Q: The target is the bacterial endoribonuclease YbeY, with this sequence: MRRTFRKKQKNLNVIVNSEISAEHSANSIDKSKWEKLAVGTLQAEGIHTGELNLIFVDSESMKELNENHLGKSEPTDVLAFPLDSVDTTPSETPILLGDVIICPEKAEENAQLQNKTFEEEIALLVLHGILHILGYDHAHTDEKVVMKKREEQLMSELYRS

The starting minibinder has this sequence: MSEEEKEKKIRIIPAAELLMKNKKNYIEKAEKFIEEYKKDGKENNEEAIEVFKERREKAIELYEKIKKLFEKVLKELQ

A model of the two together, with the target as the first chain:
């Protein structure tokens, strides 16, 4: 049975911004596609209220953000800045889940190295960043296996289906 | 600094500004909720207040790190 995104939960909002020069990107960013994937990922994780910022930046911005160790990530193609938890935020107010920052240029390089499409790699980074926002970690081998398995399930259910 | 290096650095500015704005908005939200929970006066509110204080402090730290990056980039572009 195929799973589709049929509706958007009230008060769950993904704001997509691209701070990339058209001159430095071989591929345009389909903001609607990634908004829908991010919403679906959050819903699949049981999150039905809140706000997430999804931000696409060029490689120089990602380099500087990563070198200053400003986010929760070791890969140079995605960073996550978690903020609120649903469990501890008052129900009357939107929850600020945090920011996911993706570098499409690095994603394209990695996709080529792994013989994958650019869009498949971006989808994985969206899922990866959101799982970090929600508290998944990959600092230890056991955590890495759990997170990777969940990423593969979400890719299968939400992107490939 | 070469013209190419300047063009690369200038692109950091809007990304940093967006992140600073997001953190500033969160800091203001957390301060508002702390104030509201204190005025409400319920005993269980003390735990929620402490959580928001911790998250506010984390957001301030991140804001200041991003601000330092922003100021560094502005200085390099002069």
């Amino acid at each position: 049975m195929r799973r589709t995104f049929r509706k958007k939960q009230k008060n769950l909002n993904v704001i997509v911004n691209s701070e990339i020069s058209a001159e430095h990107s071989a591929n345009s960013i389909d903001k609607s596609k990634w908004e829908k994937l991010a919403v679906g990922t959050l819903q699949a994780e049981g999150i039905h209220t809140g706000e997430l910022n999804l931000i696409f930046v060029d490689s120089e911005s990602m380099k500087e953000l990563n070198e200053n160790h400003l986010g929760k990530s070791e890969p140079t193609d995605v960073l996550a800045f978690p903020l609120d938890s649903v469990d501890t935020t008052p129900s009357e107010t939107p929850i600020l889940l945090g920011d996911v920052i993706i570098c499409p240029e690095k994603a394209e390089e990695n996709a080529q190295l792994q013989n994958k499409t650019f869009e498949e790699e971006i989808a994985l980074l969206v899922l990866h960043g959101i799982l970090h926002i929600l508290g998944y970690d990959h600092a230890h081998t056991d955590e890495k296996v759990v997170m990777k398995k969940r990423e593969e399930q979400l890719m299968s259910e939400l992107y490939r289906s | 600094m070469s013209e190419e290096e300047k063009e690369k650095k200038i692109r950091i500015i809007p990304a940093a500004e967006l992140l600073m704005k997001n953190k500033k908005n969160y800091i203001e939200k957390a301060e508002k909720f702390i104030e509201e929970y204190k005025k409400d006066g319920k005993e269980n509110n003390e735990e929620a207040i402490e959580v928001f204080k911790e998250r506010r402090e984390k957001a301030i730290e991140l804001y200041e790190k991003i601000k330092k990056l922003f100021e560094k980039v502005l200085k390099e572009l002069q």

A: All structures and outcomes here are predicted by a model, and none is measured in an experiment.

Q: What happens with L62I in the binder?

A: Leu62, on the second helix, rests against the target's Leu70 and Phe81. The replacement is predicted to be neutral, so the starting sequence remains the working design. Ile62 keeps Phe81 but loses Leu70, suggesting that the Leu70 contact contributes little here.

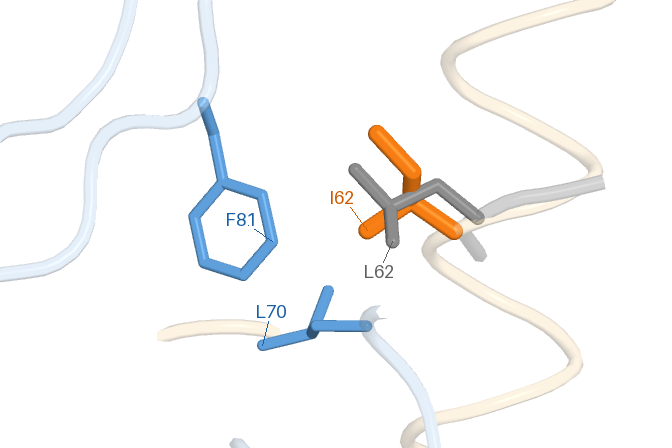
L62I beside target Leu70 and Phe81, with the old side chain in gray, the new one in orange and target residues in blue. Each close-up shows one of several predicted models, with close polar atoms joined by dashes; some don't hold up in repeat predictions, and the text doesn't count them.

Q: How does V51N fare?

A: Val51, also on the binder's second helix, only grazes target Thr88. The modelled interface improves, and V51N enters the working design. Asn51 hydrogen-bonds to the backbone of Thr88 and lies against target Pro90, so an amide probably suits this spot by offering a bond that valine's side chain cannot make. Elsewhere, binder Asn22 gains a hydrogen bond to target Asn53, and binder Leu19 trades target Phe81 for Ile55.

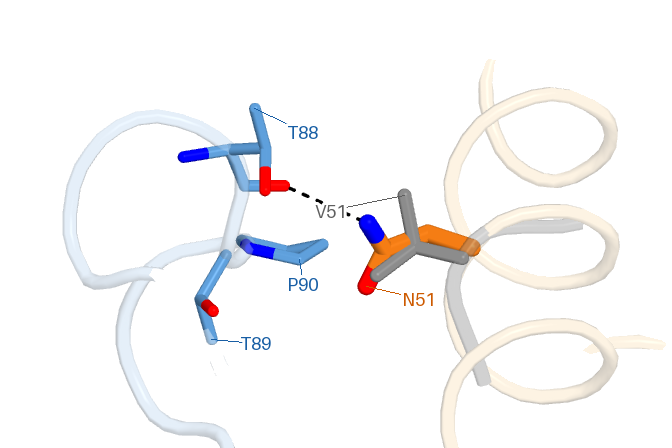
V51N near target Thr88, Thr89 and Pro90, with the old binder superimposed on the new pose.

Q: What about N51H at the same position?

A: This removes the asparagine that meets the target's Thr88 backbone and Pro90. The predicted effect is negative, and Asn51 stays. His51 hydrogen-bonds to target Asp84 and touches Thr89 and Pro90, while binder Asn22 and Arg55 lose their bonds to target Asn53 and Thr93, respectively. The bulkier ring may find its partners at the expense of other contacts.

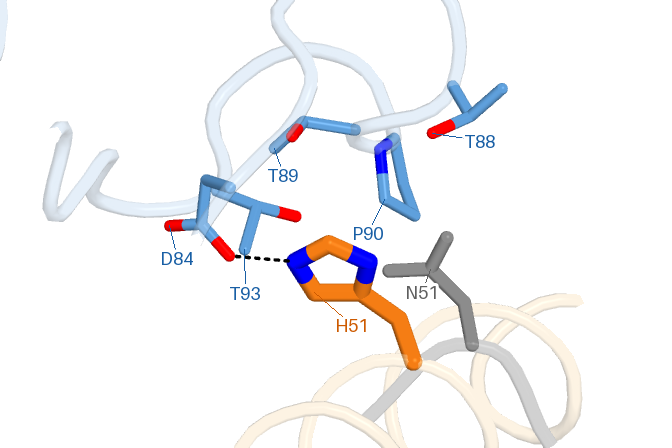
N51H with target Asp84, Thr88, Thr89, Pro90 and Thr93.

Q: What do K58F and L69K do together?

A: Both sit on the binder's second helix. Lys58 hydrogen-bonds to the backbone of target Pro82 and Leu83, and Leu69 lies against target Glu64, Leu65 and Asn68. The pair is predicted to be strongly deleterious and is dropped. The variant cannot be placed reliably on the target. Losing lysine's hydrogen bonds or putting a charge beside Leu65 could each be responsible.

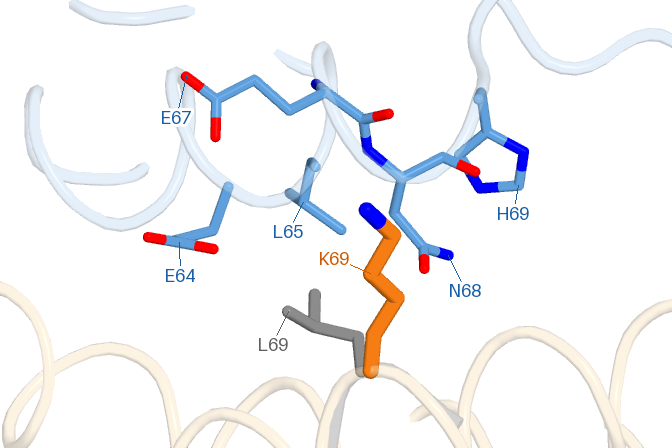
L69K near target Glu64, Leu65, Glu67, Asn68 and His69, with the variant overlaid on the earlier design's pose.

Q: And L19E with R55H?

A: Leu19, on the binder's first helix, nestles among target Ile55, Leu65, Asp99 and Ile101. Binder Arg55 forms a salt bridge with target Asp84 and hydrogen-bonds to Thr93 and the Pro94 backbone. The modelled interface deteriorates sharply, so neither replacement is kept. The binder adopts a different pose, in which Glu19 has no lasting partner and His55 bonds to target Asn53 and Asp99. A carboxylate plausibly fits poorly in a greasy patch beside Asp99, though this variant cannot separate the two effects.

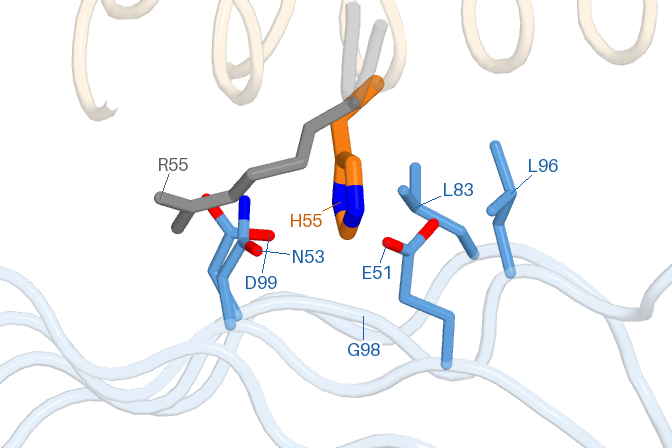
R55H with target Glu51, Asn53, Leu83, Leu96, Gly98 and Asp99, with the old binder superimposed on the new pose.

Q: What comes of combining R11S and L18N?

A: On the binder's first helix, Arg11 makes a salt bridge with target Asp58, and Leu18 contacts target Asn17, Glu19 and Ile55. The predicted effect is strongly negative, and the working design is unchanged. No trustworthy pose emerges. Serine gives up the charge and asparagine the hydrophobic surface, and either loss might matter.

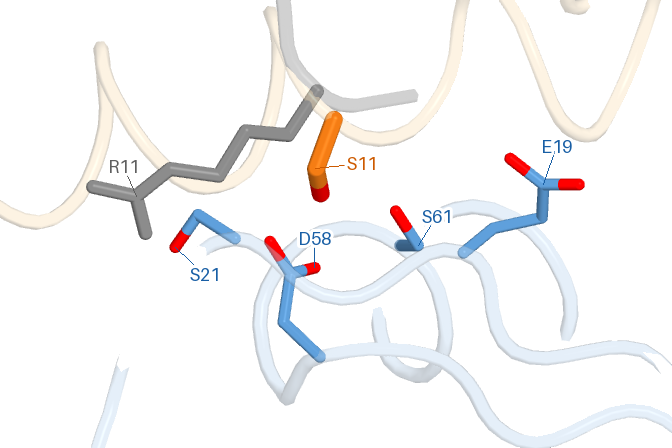
R11S near target Glu19, Ser21, Asp58 and Ser61, with the variant overlaid on the earlier design's pose.

Q: What does L18A do alone?

A: It trims the binder leucine that lies against target Asn17, Glu19 and Ile55 to a methyl group. This is predicted to be highly deleterious, so Leu18 stays. The binder again has no dependable placement, suggesting that leucine's bulk anchors the first helix. Losing it could also have been enough to account for the previous variant.

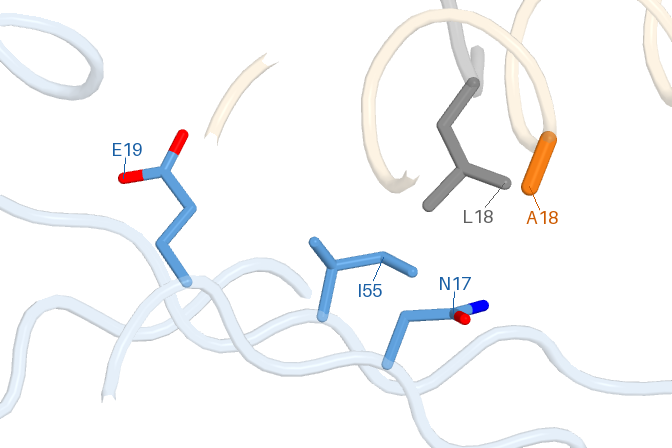
L18A beside target Asn17, Glu19 and Ile55.

Q: How about R55V?

A: Binder Arg55 pairs with target Asp84 and bonds to Thr93 and the Pro94 backbone. The replacement is predicted to be beneficial and joins V51N in the working design. The pose shifts, with Val55 settling against target Leu83, Asp84 and Leu96. Binder Tyr26 now touches Leu83 and hydrogen-bonds to target Asn53 and the Gly98 backbone, although some first-helix contacts disappear, including that of Leu18 with target Ile55. A compact nonpolar side chain seems to suit the target's leucines and may let Tyr26 sit closer, outweighing the lost salt bridge.

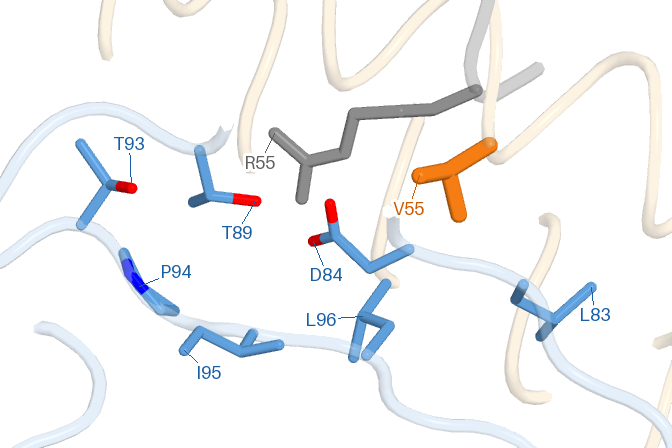
R55V with target Leu83, Asp84, Thr89, Thr93, Pro94, Ile95 and Leu96.

Q: What is the effect of R11Y with I12T?

A: Binder Arg11 now hydrogen-bonds to target His24 and touches Asp58, while binder Ile12 lies along target Glu60 and Glu64. The modelled interface deteriorates, and both replacements are left behind. Neither Tyr11 nor Thr12 holds a stable contact, and binder Glu76 ends up near the similarly charged target Glu64. This end of the helix probably loses its grip, through either replacement or both.

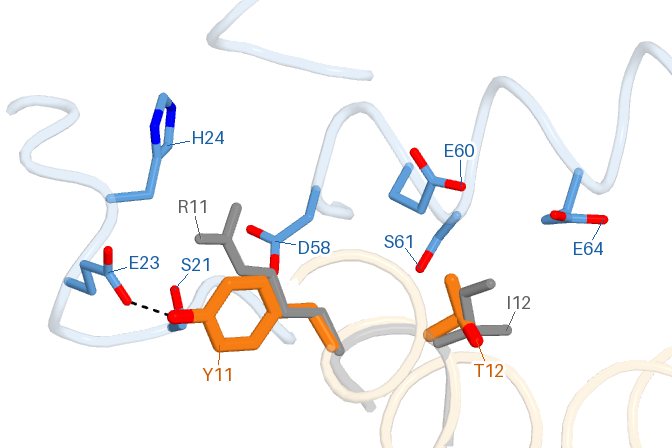
R11Y and I12T with target Ser21, Glu23, His24, Asp58, Glu60, Ser61 and Glu64.

Q: And R11Q together with E36P?

A: Binder Arg11 meets target His24 and Asp58, whereas Glu36, further along the first helix, has no regular partner on the target. Here the predicted effect is negative and large, and the pair is discarded. The pose is too uncertain to interpret. Proline may disrupt the helix, and glutamine removes a positive charge near Asp58, but neither is tested alone.

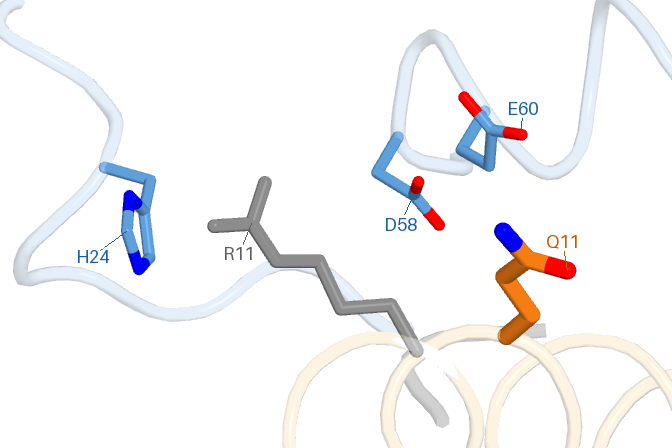
R11Q near target His24, Asp58 and Glu60, with the variant overlaid on the earlier design's pose.

Q: What does N44Q do?

A: Asn44, on the binder's second helix, makes no persistent contact with the target. The modelled interface is about as good as before, and Asn44 stays. Gln44 finds no partner either, which probably explains why a longer amide makes little difference.

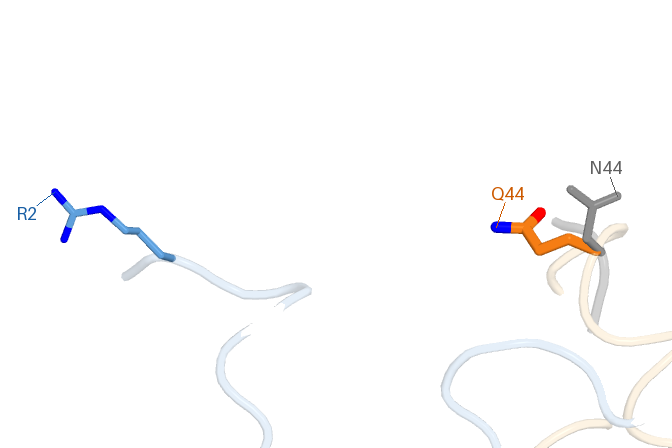
N44Q with target Arg2.

Q: How does K42G turn out?

A: Lys42 sits in the binder's loop, close to another positive charge, target Arg6. The replacement is predicted to be neutral and is not adopted. Gly42 stays clear of the target, while binder Leu19 and Phe52 pick up target Ile55 and Leu96, respectively. Any repulsion relieved was perhaps weak to begin with.

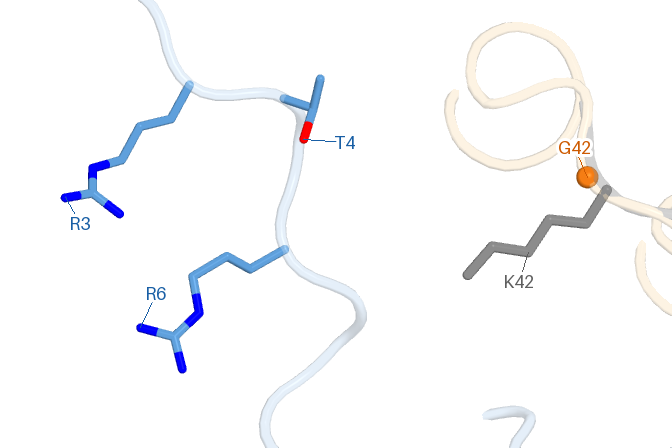
K42G near target Arg3, Thr4 and Arg6.

Q: What about L18M with A59I?

A: Binder Leu18 rests on target Asn17 and Glu19, and Ala59, on the second helix, just brushes target Leu83. The modelled interface deteriorates severely, so the working design keeps both residues. The variant has no reliable pose. That fits the sensitivity already seen at position 18, although a larger, branched residue at 59 could also crowd Leu83.

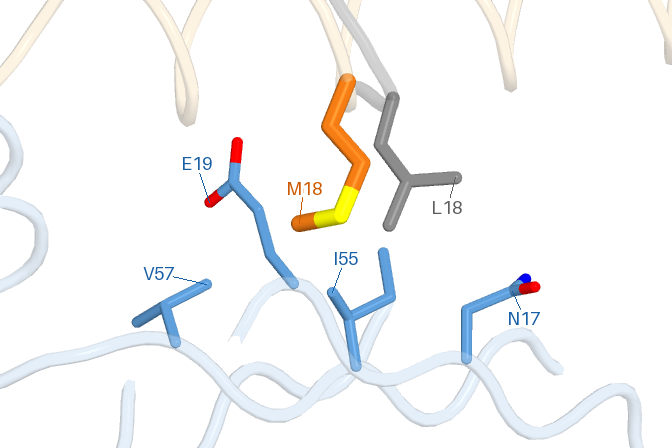
L18M with target Asn17, Glu19, Ile55 and Val57.

Q: What happens with A15V and F33Y?

A: On the binder's first helix, Ala15 only skims target Glu19, Val57 and Ser61, and Phe33 lies against target Pro94 and Leu96. The predicted effect is positive, and both enter the working design. Val15 makes full contact with the residues that alanine skimmed, while Tyr33 keeps Pro94 but loses Leu96. Binder Ile12 regains target Ser61, and binder Leu18 regains target Ile55. Better filling of the space at position 15 is a plausible reason, but the gain can only be assigned to the pair.

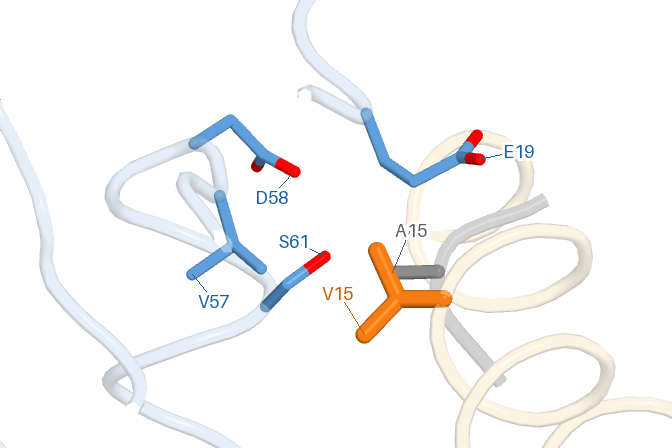
A15V beside target Glu19, Val57, Asp58 and Ser61.

Q: And P14K, next door?

A: Binder Pro14 has only a glancing contact with target Glu19. The predicted effect is negligible, so proline stays. Lys14 scarcely reaches Glu19 either. Elsewhere, binder Arg11 gains a salt bridge to target Asp58, and binder Lys72 takes over from Lys9 in pairing with target Glu64, but binder Leu18 loses Glu19. These shifts may roughly cancel.

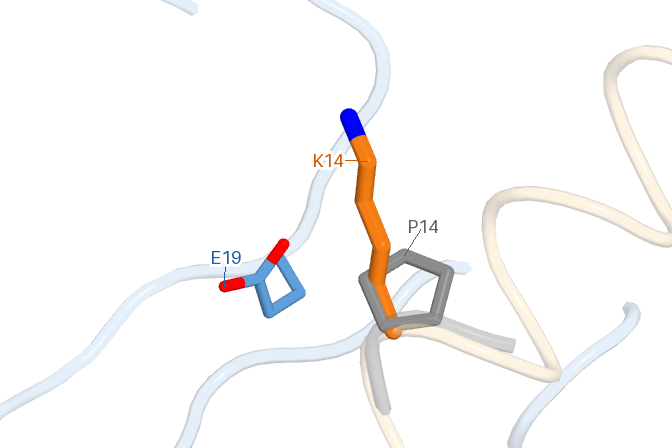
P14K with target Glu19.

Q: How do D40E and K58R fare together?

A: Asp40, on the binder's first helix, does not engage the target. Binder Lys58 leans on target Leu83 and hydrogen-bonds to its backbone and to Ser85. The combination is predicted to be neutral and is not carried forward. Glu40 remains unengaged, and Arg58 preserves the Leu83 interactions without the Ser85 bond. Another long, positive hydrogen-bond donor apparently serves about as well.

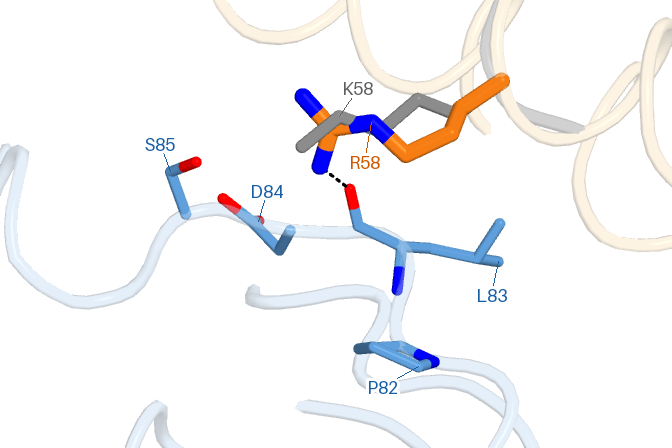
K58R with target Pro82, Leu83, Asp84 and Ser85.

Q: What does D40E do by itself?

A: Binder Asp40 again starts without a target partner. The modelled interface holds level, and the working design is unchanged. Glu40 makes no lasting contact, which suggests that the previous pair was not hiding a gain and a loss that offset each other.

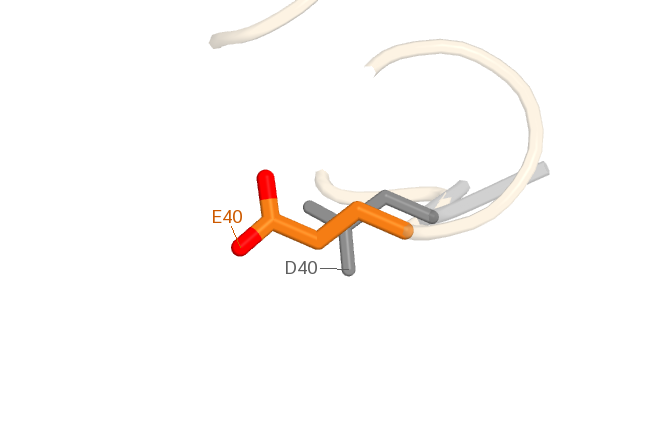
D40E, with no target residue near enough to be drawn.

Q: Which design comes out best overall?

A: The working design carrying A15V, F33Y, V51N and R55V is predicted to be far better than the start, and its interface is modelled with confidence. Its sequence is: MSEEEKEKKIRIIPVAELLMKNKKNYIEKAEKYIEEYKKDGKENNEEAIENFKEVREKAIELYEKIKKLFEKVLKELQ

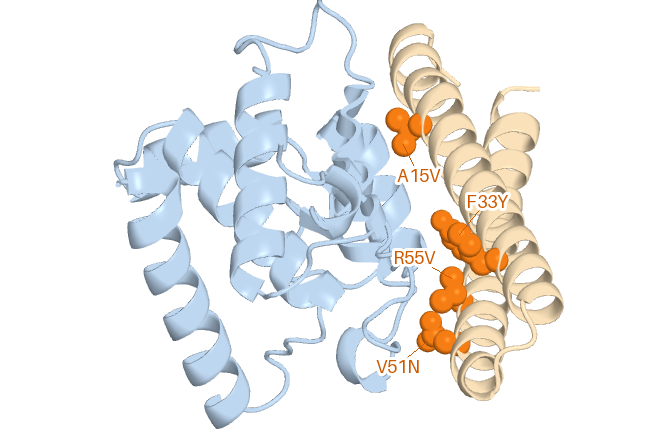
The whole final complex, with the target in pale blue, the binder in pale orange and the side chains that differ from the start as orange spheres.

Q: What does this target want from a binder?

A: The predictions favor a nonpolar face on the first helix. Binder Leu18, against target Asn17, Glu19 and Ile55, has the clearest support. Beside it, Leu19 covers target Leu65, Phe81 and Ile101, while Ile12 and Val15 fit around target Ser61. Positive binder residues meet the surrounding acids: Arg11 pairs with target Glu23, Lys9 with Glu64, Lys23 with Asp99 and Lys29 with Glu51. Binder Tyr26, never itself replaced, lays its ring against target Leu83 and Leu96 and bonds to Asn53, Gly98 and Asp99.

On the second helix, the predictions favor a small amide at 51, which ends up bonded to target Asp84, and a compact hydrophobic residue at 55. Lysine or arginine at 58 can reach the target's Leu83 backbone, and leucine or isoleucine at 62 can cover target Phe81. The replacements tried at 14, 40, 42 and 44 offer little.

The predictions argue against shrinking Leu18 or placing histidine at 51. With less certainty, because the replacements come in pairs, they also disfavor giving up Arg11 or Ile12, an acid at 19, proline at 36, an aromatic ring at 58, extra bulk at 59 and lysine at 69.